# Side-chain swaps in a nanobody against a probable chorismate pyruvate-lyase

The target is a probable chorismate pyruvate-lyase from Ralstonia nicotianae.

Target sequence: MSGAAMSYPRSPWRGALPPMAVYGQHWARWAVGVNSLTARLRAASSSFRVELLGQGRALPLRDEWRCLGLPRAAETLAREVLLICDEAPVVYAHTIVHPRSVAADWPFLRALGTQPLGHALFADPRVARGAFEFALLDGRHPLVKRAHAALGGTPPGAMARLPARRSVFRRGVSAMLVTEVFLPALAVFDPPPMM

Starting nanobody, numbered sequentially along the chain: QLQLVESGGGLVQPGGSLRLSCAASGFTFSKSRMAWVRQPHGKGLEYIAQIFPRPNFAYYSDSVKGRFTISRDNAKNTLYLQMNSLKPEDTAMYYCAKSRRASLRDLDYKGQGTQVTVSS

Folding the sequences together gives this model.
């Protein structure tokens, strides 16, 4: 039983999906696939591309530190993208790379540009993906603020919370945290069947 | 060849409505993201709304959300901005704009603009 004496909010990330009444079966079907999200988005659309919002050194967000064991002051390589289906933004992705990661472990990072990160990660059999965590992120979360700022505001009747998932990818001593925030336009795309 | 021609501006009283139109040519309108931006006299460009080609989804700045509606007619190659509950601070030159990017960074092209003046 938590109370006000604990003094600050808990992390929004959980190992299980939020309740279906709030999250919806449609969003759950996108969130739980073990295959590359990129491959699933390509299969569900007529066109797919990645729009790079930025890449560079940045401090991790408050709720990211434990995932990579980083102190607050440690810089990471951060990458932010929009995943675009049929010219509509459907996912905002935020990636941080552990500062001890070696370029040899992630050779594609230097040349990634607008290429989808998830596809490159799934192509390397030495990359292990950790378990997903899930969240419903409200408008005060930095990732929601960043996604909306990149898109020039909010859609009409904007959802109070956006569904999101994240996982850590590891290769040897190298690690990165990939966080994917599902945007409202994804609602009009049907995830491919699980086969 | 790429052309964006705005129309429908004018003088209107506070609380009034206007509908702006933008005739587009010289590119595949139905596959393009489109936006409205405005420039109040003596100030920089303000991004106010954008609309994606498929799905036909829109995003609005906080300053206009709930009052303005962006829409498009792909058969007529025309972009619209329905402006309701107009306020004096909405006075500006309004531009139709084309962008290849989903993010609010740079615009590829904007038209000549149409003036909207909200005054009693």
């Amino acid at each position: 039983m938590s109370g006000a004496a604990m003094s600050y909010p808990r992390s929004p990330w959980r190992g299980a999906l939020p309740p279906m009444a709030v999250y919806g079966q449609h969003w759950a079907r996108w969130a739980v696939g073990v295959n590359s999200l990129t491959a699933r988005l390509r299969a569900a659309s007529s066109s797919f591309r990645v729009e790079l919002l930025g890449q560079g050194r940045a401090l991790p967000l408050r709720d990211e530190w434990r995932c990579l064991g980083l102190p607050r002051a440690a810089e990471t390589l951060a990458r932010e993208v929009l995943l675009i289906c049929d010219e509509a933004p459907v996912v905002y992705a935020h990636t941080i790379v552990h500062p001890r990661s070696v370029a040899a472990d992630w050779p594609f990072l230097r040349a990634l540009g607008t290429q989808p990160l998830g596809h490159a990660l799934f192509a390397d059999p030495r990359v292990a993906r950790g378990a997903f965590e899930f969240a419903l992120l409200d408008g005060r979360h930095p990732l929601v603020k960043r996604a909306h700022a990149a898109l020039g505001g909010t859609p009409p009747g904007a959802m109070a919370r956006l569904p999101a998932r994240r996982s850590v990818f590891r290769r040897g001593v190298s690690a990165m945290l990939v966080t994917e925030v599902f945007l409202p336009a994804l609602a009009v795309f049907d995830p491919p069947p699980m086969m | 060849q790429l052309q964006l021609v705005e129309s429908g501006g004018g003088l209107v009283q506070p609380g009034g409505s206007l509908r702006l139109s933008c005739a587009a040519s010289g590119f595949t309108f139905s596959k393009s993201r489109m936006a409205w931006v405005r420039q109040p006299h003596g100030k920089g460009l303000e991004y106010i709304a954008q609309i994606f080609p498929r799905p036909n989804f829109a995003y609005y700045s906080d300053s206009v959300k709930g009052r303005f509606t962006i829409s498009r007619d792909n058969a007529k190659n025309t972009l619209y901005l329905q402006m309701n509950s107009l306020k004096p601070e909405d006075t500006a030159m309004y531009y139709c704009a084309k962008s290849r990017r989903a993010s609010l960074r740079d615009l590829d092209y904007k038209g000549q603009g149409t003036q909207v003046t909200v005054s009693s």

All structures and binding effects described here come from a structure prediction model, not from experiments.

## Variant 1: S103→Y/L104→P

In the binder's third loop, CDR3, S103 hydrogen-bonds to target E51 through both backbone and side chain. Its neighbor L104 forms a backbone hydrogen bond with target A150 and touches G152. What happens with tyrosine and proline here?

Result: Computed binding goes down, and the starting design stays. The model cannot place this variant reliably. Tyrosine may be too bulky, and proline restricts the backbone and lacks an amide hydrogen, but their effects cannot be separated here.

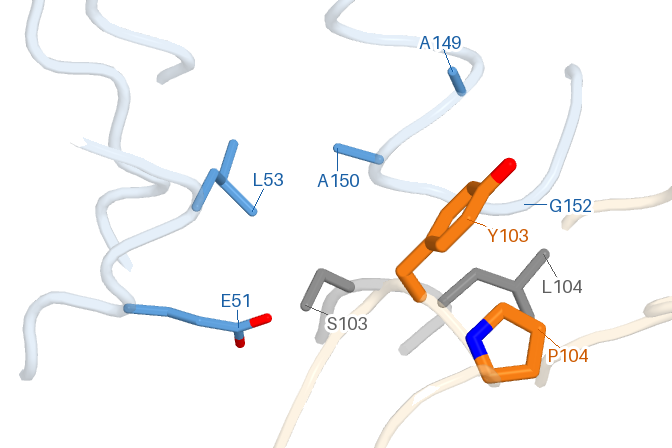
S103→Y/L104→P near target E51, L53, A149, A150 and G152, with old side chains in gray, new ones in orange and target residues in blue. Throughout, dashed lines are the polar contacts of just the one model drawn; a bond that most other predictions lack is treated as absent in the text.

## Variant 2: R100→S

Binder R100, also in CDR3, uses its backbone to hydrogen-bond with target R49. Does its long, charged side chain matter?

Result: Predicted binding is about the same, so the swap is not kept. Serine only grazes target R49 and E51, while nearby contacts shift in both directions. The arginine side chain seems dispensable.

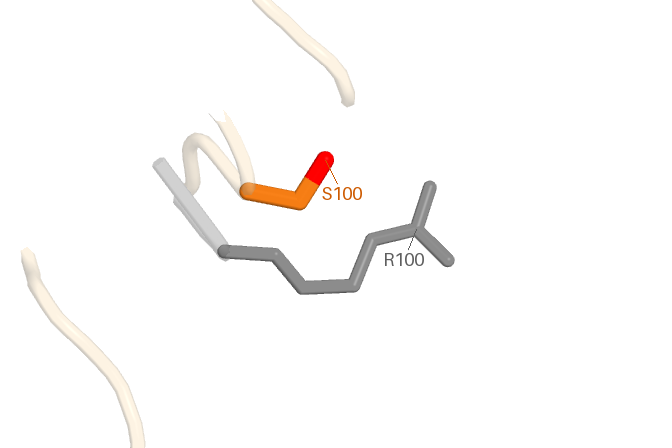
A close-up of R100→S.

## Variant 3: P53→H

In the binder's second loop, CDR2, P53 rests against target E87. What does a larger, polar histidine do here?

Result: The predicted effect is neutral, and proline stays. Histidine touches target D86 and E87 and hydrogen-bonds to the D86 backbone. Other contacts come and go, so an added hydrogen bond need not mean a net gain.

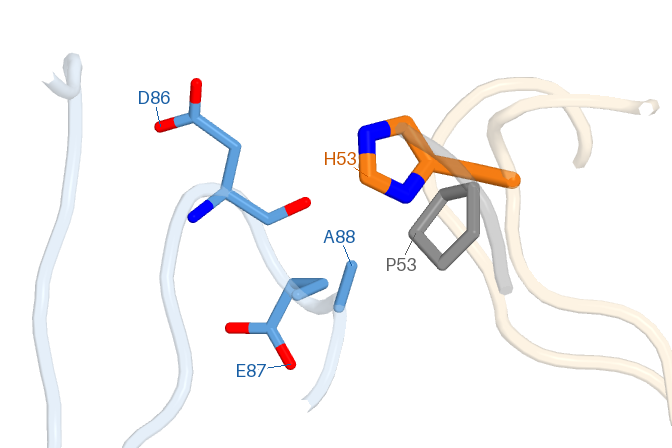
P53→H beside target D86, E87 and A88.

## Variant 4: S103→G

Glycine removes the side chain of binder S103, including the hydroxyl that bonds to target E51. Is the backbone alone enough?

Result: The swap is predicted to impair binding severely and is dropped. No dependable arrangement of the complex emerges, so there are no new contacts to inspect. One possibility is that glycine leaves the loop too flexible to hold its backbone against E51.

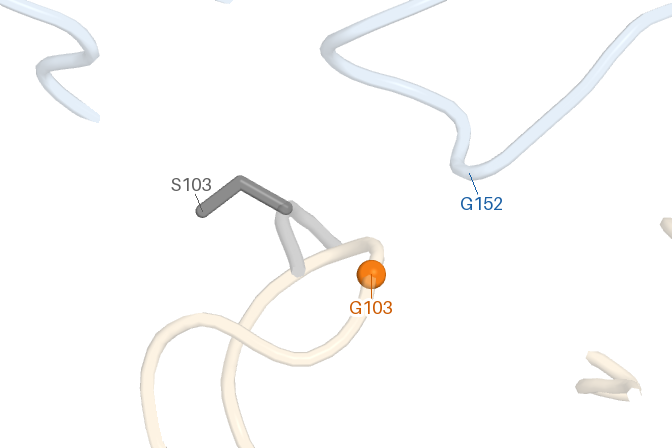
S103→G with target G152, the old binder overlaid on the new pose.

## Variant 5: S103→F

Phenylalanine replaces the same binder serine, exchanging the hydroxyl facing target E51 for a large nonpolar ring. How does that trade play out?

Result: The predicted effect is negative, leaving the starting design in place. The new residue lies against target L53 and A150, but hydrogen bonding from this position to E51 disappears, even through the backbone. Making room for the ring probably pulls the loop out of position.

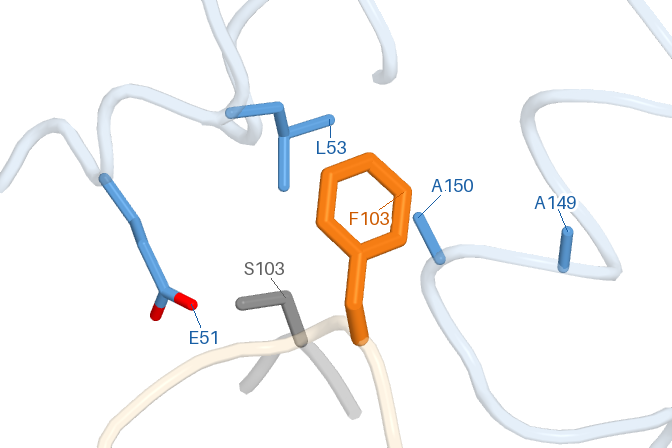
S103→F among target E51, L53, A149 and A150.

## Variant 6: F57→T/Y59→R

At the far end of CDR2, binder F57 touches target P184 and A185, while binder Y59 lies along target L151, G153, T154 and P155. What if threonine and arginine replace these rings?

Result: Computed binding goes down sharply, and neither swap is kept. The model finds no trustworthy placement for the binder. Polar and charged side chains may suit this largely nonpolar surface poorly, though the pair does not reveal which swap matters more.

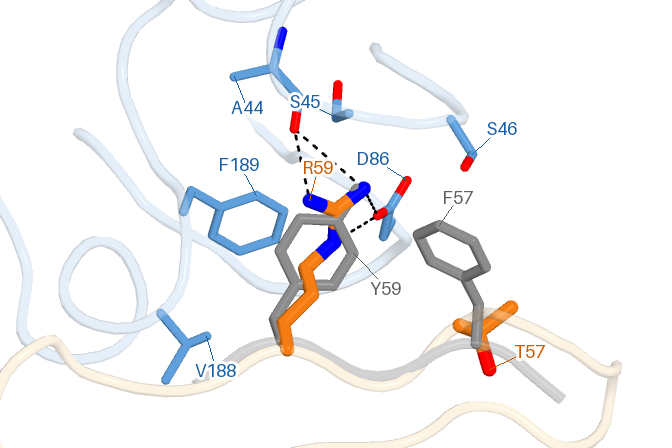
F57→T/Y59→R with target A44, S45, S46, D86, V188 and F189, the old binder overlaid on the new pose.

## Variant 7: P55→G

Binder P55 sits in the CDR2 turn, against a nonpolar patch formed by target A88, V188 and F189. How does the turn respond to glycine?

Result: This swap is predicted to impair binding, so proline remains. The binder's position on the target becomes uncertain. Glycine offers the patch no side chain and loosens the turn, and either change could contribute.

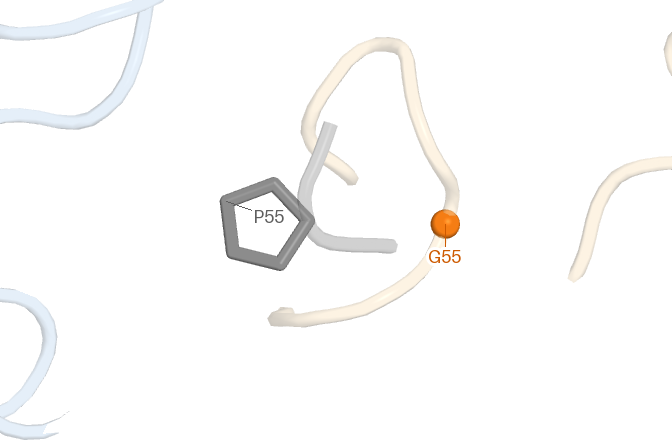
P55→G, with the old binder overlaid on the new pose.

## Variant 8: F57→V

Binder F57 presents its ring to P184 and A185 in a target helix. Valine is also nonpolar, but smaller and branched close to the backbone. What does the change in size do?

Result: Computed binding goes up by a large margin, making this the best design so far. Valine touches A185 and, in this structure, no longer reaches P184. The contacts alone do not explain the gain. A compact side chain may let the surrounding interface settle more comfortably than the ring does.

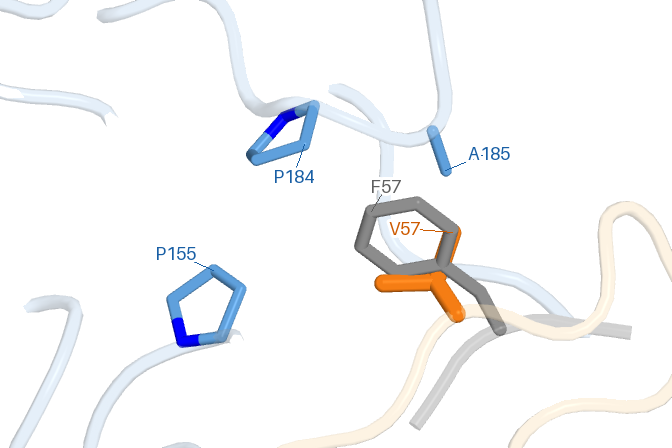
F57→V near target P155, P184 and A185.

## Variant 9: R54→Y

In the design now carrying V57, CDR2 residue R54 forms a salt bridge with target D86. How does an uncharged aromatic side chain compare?

Result: The predicted effect is negative, and arginine is retained. Tyrosine touches target D86 and F189 but cannot form the salt bridge, and binder R100 loses its backbone bond to target R49. Charge pairing with D86 appears to be worth more than the ring's contacts.

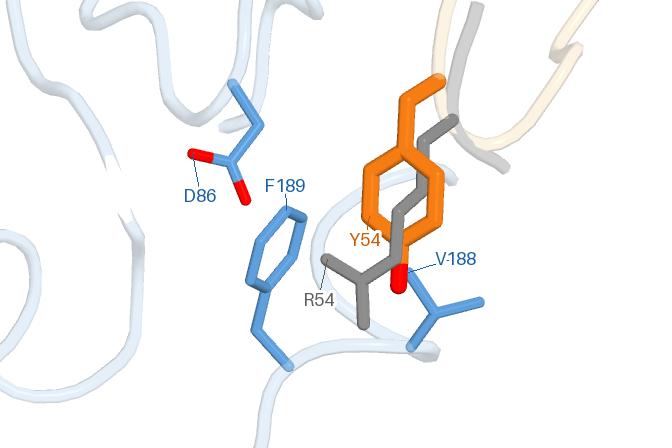
R54→Y beside target D86, V188 and F189.

## Variant 10: A102→V/S103→A

Binder A102 and S103 both hydrogen-bond to target E51 through their backbones. S103 also bonds to it through its hydroxyl and touches target A150. What follows from enlarging one side chain and trimming the other?

Result: The pair is predicted to improve binding, and both swaps join V57 in the best design so far. The backbone bonds to E51 survive, while V102 reaches target L82, I84 and P89. Covering these nonpolar strand residues is a plausible source of the gain, although this variant alone cannot assign the credit.

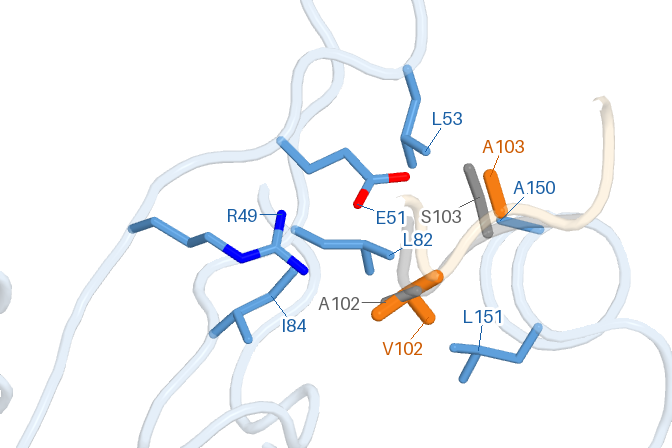
A102→V/S103→A with target R49, E51, L53, L82, I84, A150 and L151.

## Variant 11: R100→N

In the updated CDR3, binder R100 still meets target R49 through a backbone hydrogen bond. Does a shorter, neutral asparagine change anything?

Result: Computed binding holds roughly steady, and the swap is set aside. Asparagine makes the same backbone bond, which needs no particular side chain. A salt bridge appears between binder R33 and target E87 without a clear overall benefit.

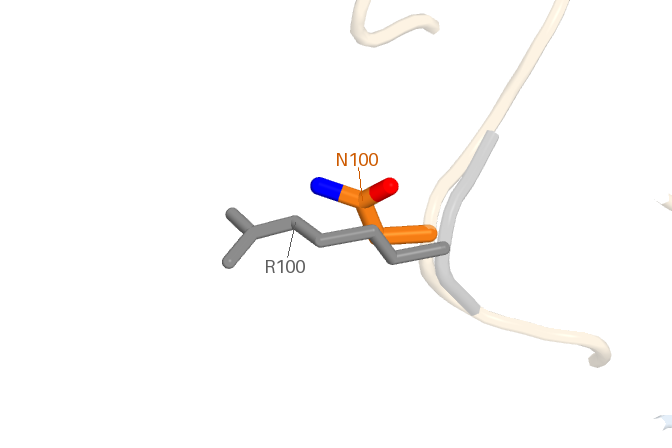
A close-up of R100→N.

## Variant 12: R100→K

Lysine keeps the positive charge of binder R100, whose backbone bonds to target R49, but carries it on a smaller group. Does the interface distinguish them?

Result: There is little predicted difference, so R100 stays. The backbone bond persists. With serine, asparagine and lysine all comparable to arginine, neither length nor charge seems important here.

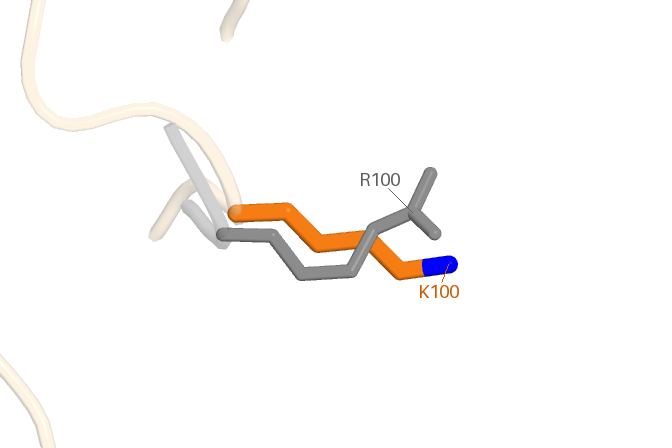
A close-up of R100→K.

## Variant 13: P55→I

In the best design so far, binder P55 touches target A185 and V188. What does a bulkier isoleucine do on this nonpolar patch?

Result: The predicted effect is neutral, and isoleucine is not carried forward. It keeps those contacts and adds target A88. Meanwhile, binder A103 gains contact with target A150, and binder V102 loses target I84 and P89. The gains and losses may cancel.

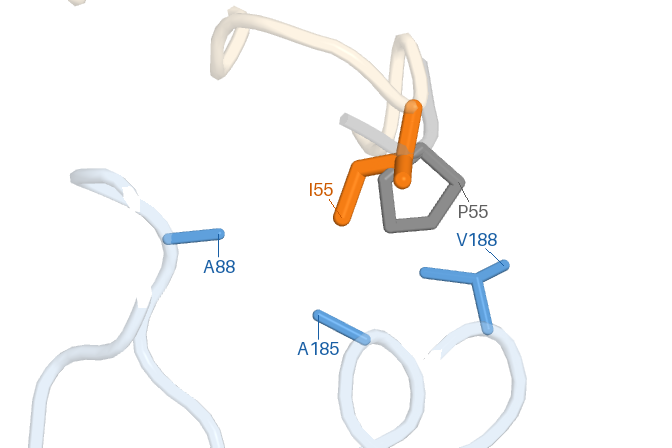
P55→I against target A88, A185 and V188.

## Variant 14: P55→A

Alanine reduces the ring of binder P55 to a methyl group facing target A185 and V188. How does the smaller residue fare?

Result: Computed binding goes up, and A55 becomes part of the best design so far. It touches the same target residues, so the contacts offer no direct explanation. Alanine may relieve proline's backbone constraint while avoiding both the looseness of glycine and the bulk of isoleucine.

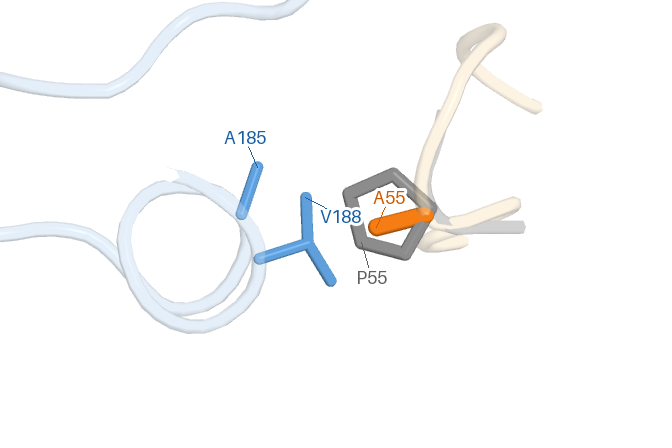
P55→A against target A185 and V188.

## Variant 15: R105→G

Binder R105 lies in CDR3 and has no consistent contact with the target. What happens when its side chain is removed?

Result: Predicted binding is essentially unchanged, and the swap is not adopted. Glycine makes no lasting contact either. Some appear elsewhere, including a backbone bond between binder L104 and target A150. Glycine may be better tolerated here than at 55 or 103 because this position does not anchor the binder.

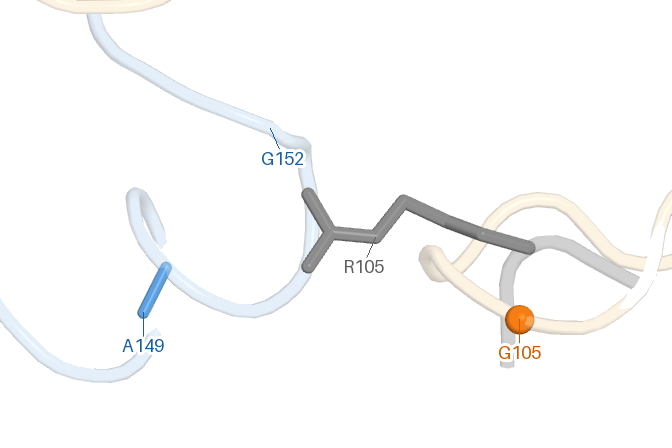
R105→G near target A149 and G152.

## Variant 16: V57→I/R105→G

Binder V57 now touches target P184 and A185, while binder R105 has no regular partner. What does a slightly longer side chain at 57 do alongside glycine at 105?

Result: Together the swaps have a neutral predicted effect, and neither is kept. Isoleucine additionally reaches target P155. Binder L104 gains contacts along target A150 to G152, while binder Y47 and K65 lose some with the loop from G152 to P155, suggesting that contact is merely redistributed.

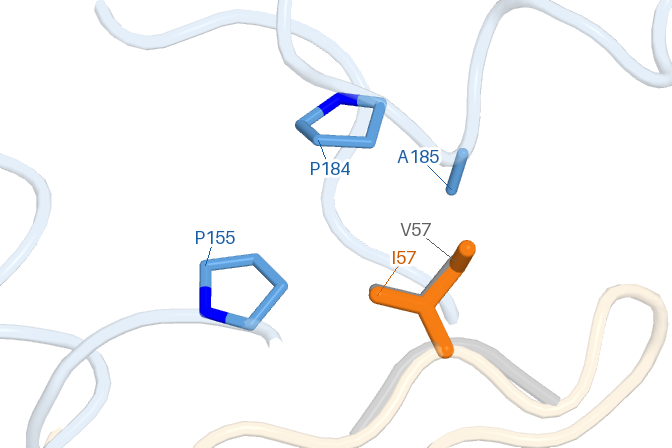
The V57→I swap with target P155, P184 and A185.

## Variant 17: Y59→L

The ring of binder Y59 spans target L151, G153, T154 and P155, where a helix gives way to a loop. Can nonpolar leucine do the same job?

Result: The predicted effect is strongly negative, so tyrosine stays. Leucine touches the same target residues, and the modest shifts elsewhere do not readily explain so large a loss. A broad, flat ring probably fits this stretch in a way that a branched side chain cannot.

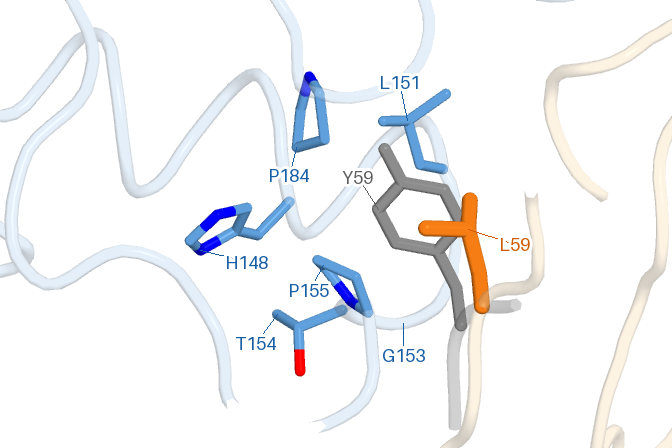
Y59→L with target H148, L151, G153, T154, P155 and P184.

## Variant 18: V57→I

This time isoleucine replaces binder V57, next to target P184 and A185, with R105 left in place. What does the extra carbon do by itself?

Result: Computed binding stays about level, and valine remains. Isoleucine touches the same target residues. Both seem to suit this surface, consistent with a preference for branched nonpolar side chains smaller than phenylalanine.

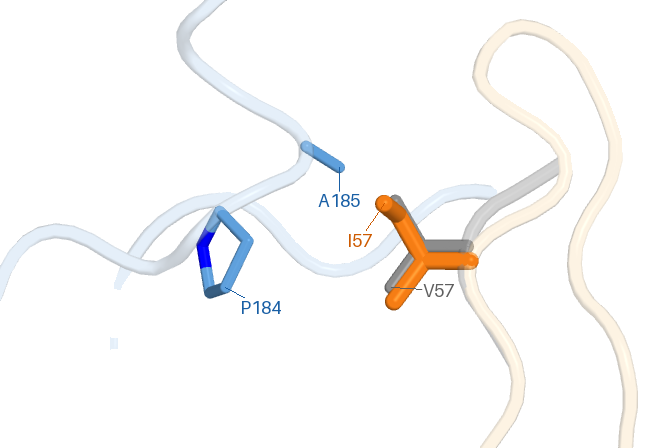
V57→I beside target P184 and A185.

## Variant 19: A103→S

Binder A103 bonds to target E51 through its backbone and touches L53 and A150. What happens if serine returns while V102 stays?

Result: The swap is predicted to leave binding much as it is, so alanine is retained. Serine keeps the backbone bond but shows no side-chain bond to E51. Since the two residues perform alike here, A102→V is the likely source of the gain in variant 10.

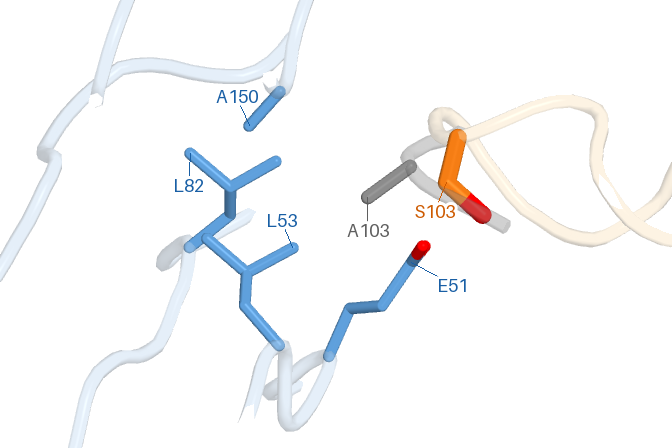
A103→S among target E51, L53, L82 and A150.

## The final design: P55→A/F57→V/A102→V/S103→A

The best design overall is variant 14, whose predicted binding is far better than that of the starting nanobody.

Final sequence: QLQLVESGGGLVQPGGSLRLSCAASGFTFSKSRMAWVRQPHGKGLEYIAQIFPRANVAYYSDSVKGRFTISRDNAKNTLYLQMNSLKPEDTAMYYCAKSRRVALRDLDYKGQGTQVTVSS

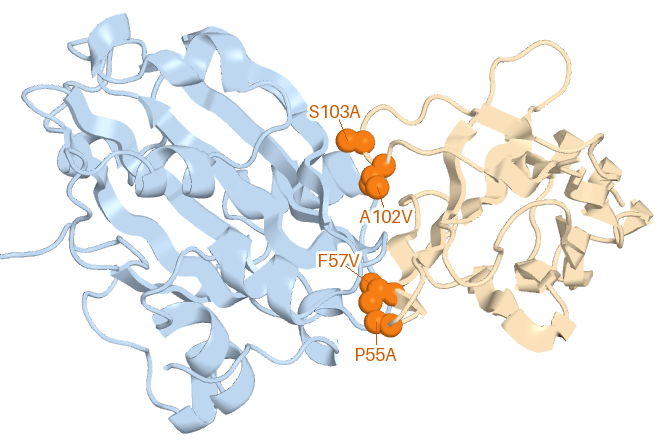
The whole final complex, with the target in pale blue, the binder in pale orange and the side chains that differ from the start as orange spheres.

## What this target wants from a binder

Around CDR2, the predictions favor a different kind of side chain for each part of the target. Binder position 59 does best with tyrosine lying along target L151 to P155, and position 54 with arginine pairing with target D86. The nonpolar surface at target P184, A185 and V188 favors compact partners: alanine at binder position 55, and valine or isoleucine at 57.

In CDR3, the predictions favor keeping the backbones of binder residues 102 and 103 hydrogen-bonded to target E51. Valine suits 102, where it reaches target L82, and a small alanine or serine suits 103. Binder positions 53, 100 and 105 tolerate the swaps tried without a clear gain.

The changes to avoid, according to the predictions, are glycine at binder position 55 or 103, an aromatic ring at 57 or 103, and giving up the charge at 54 or the ring at 59. Touching more target residues does not reliably raise computed binding, which seems to depend more on how well each side chain fits the surface it faces.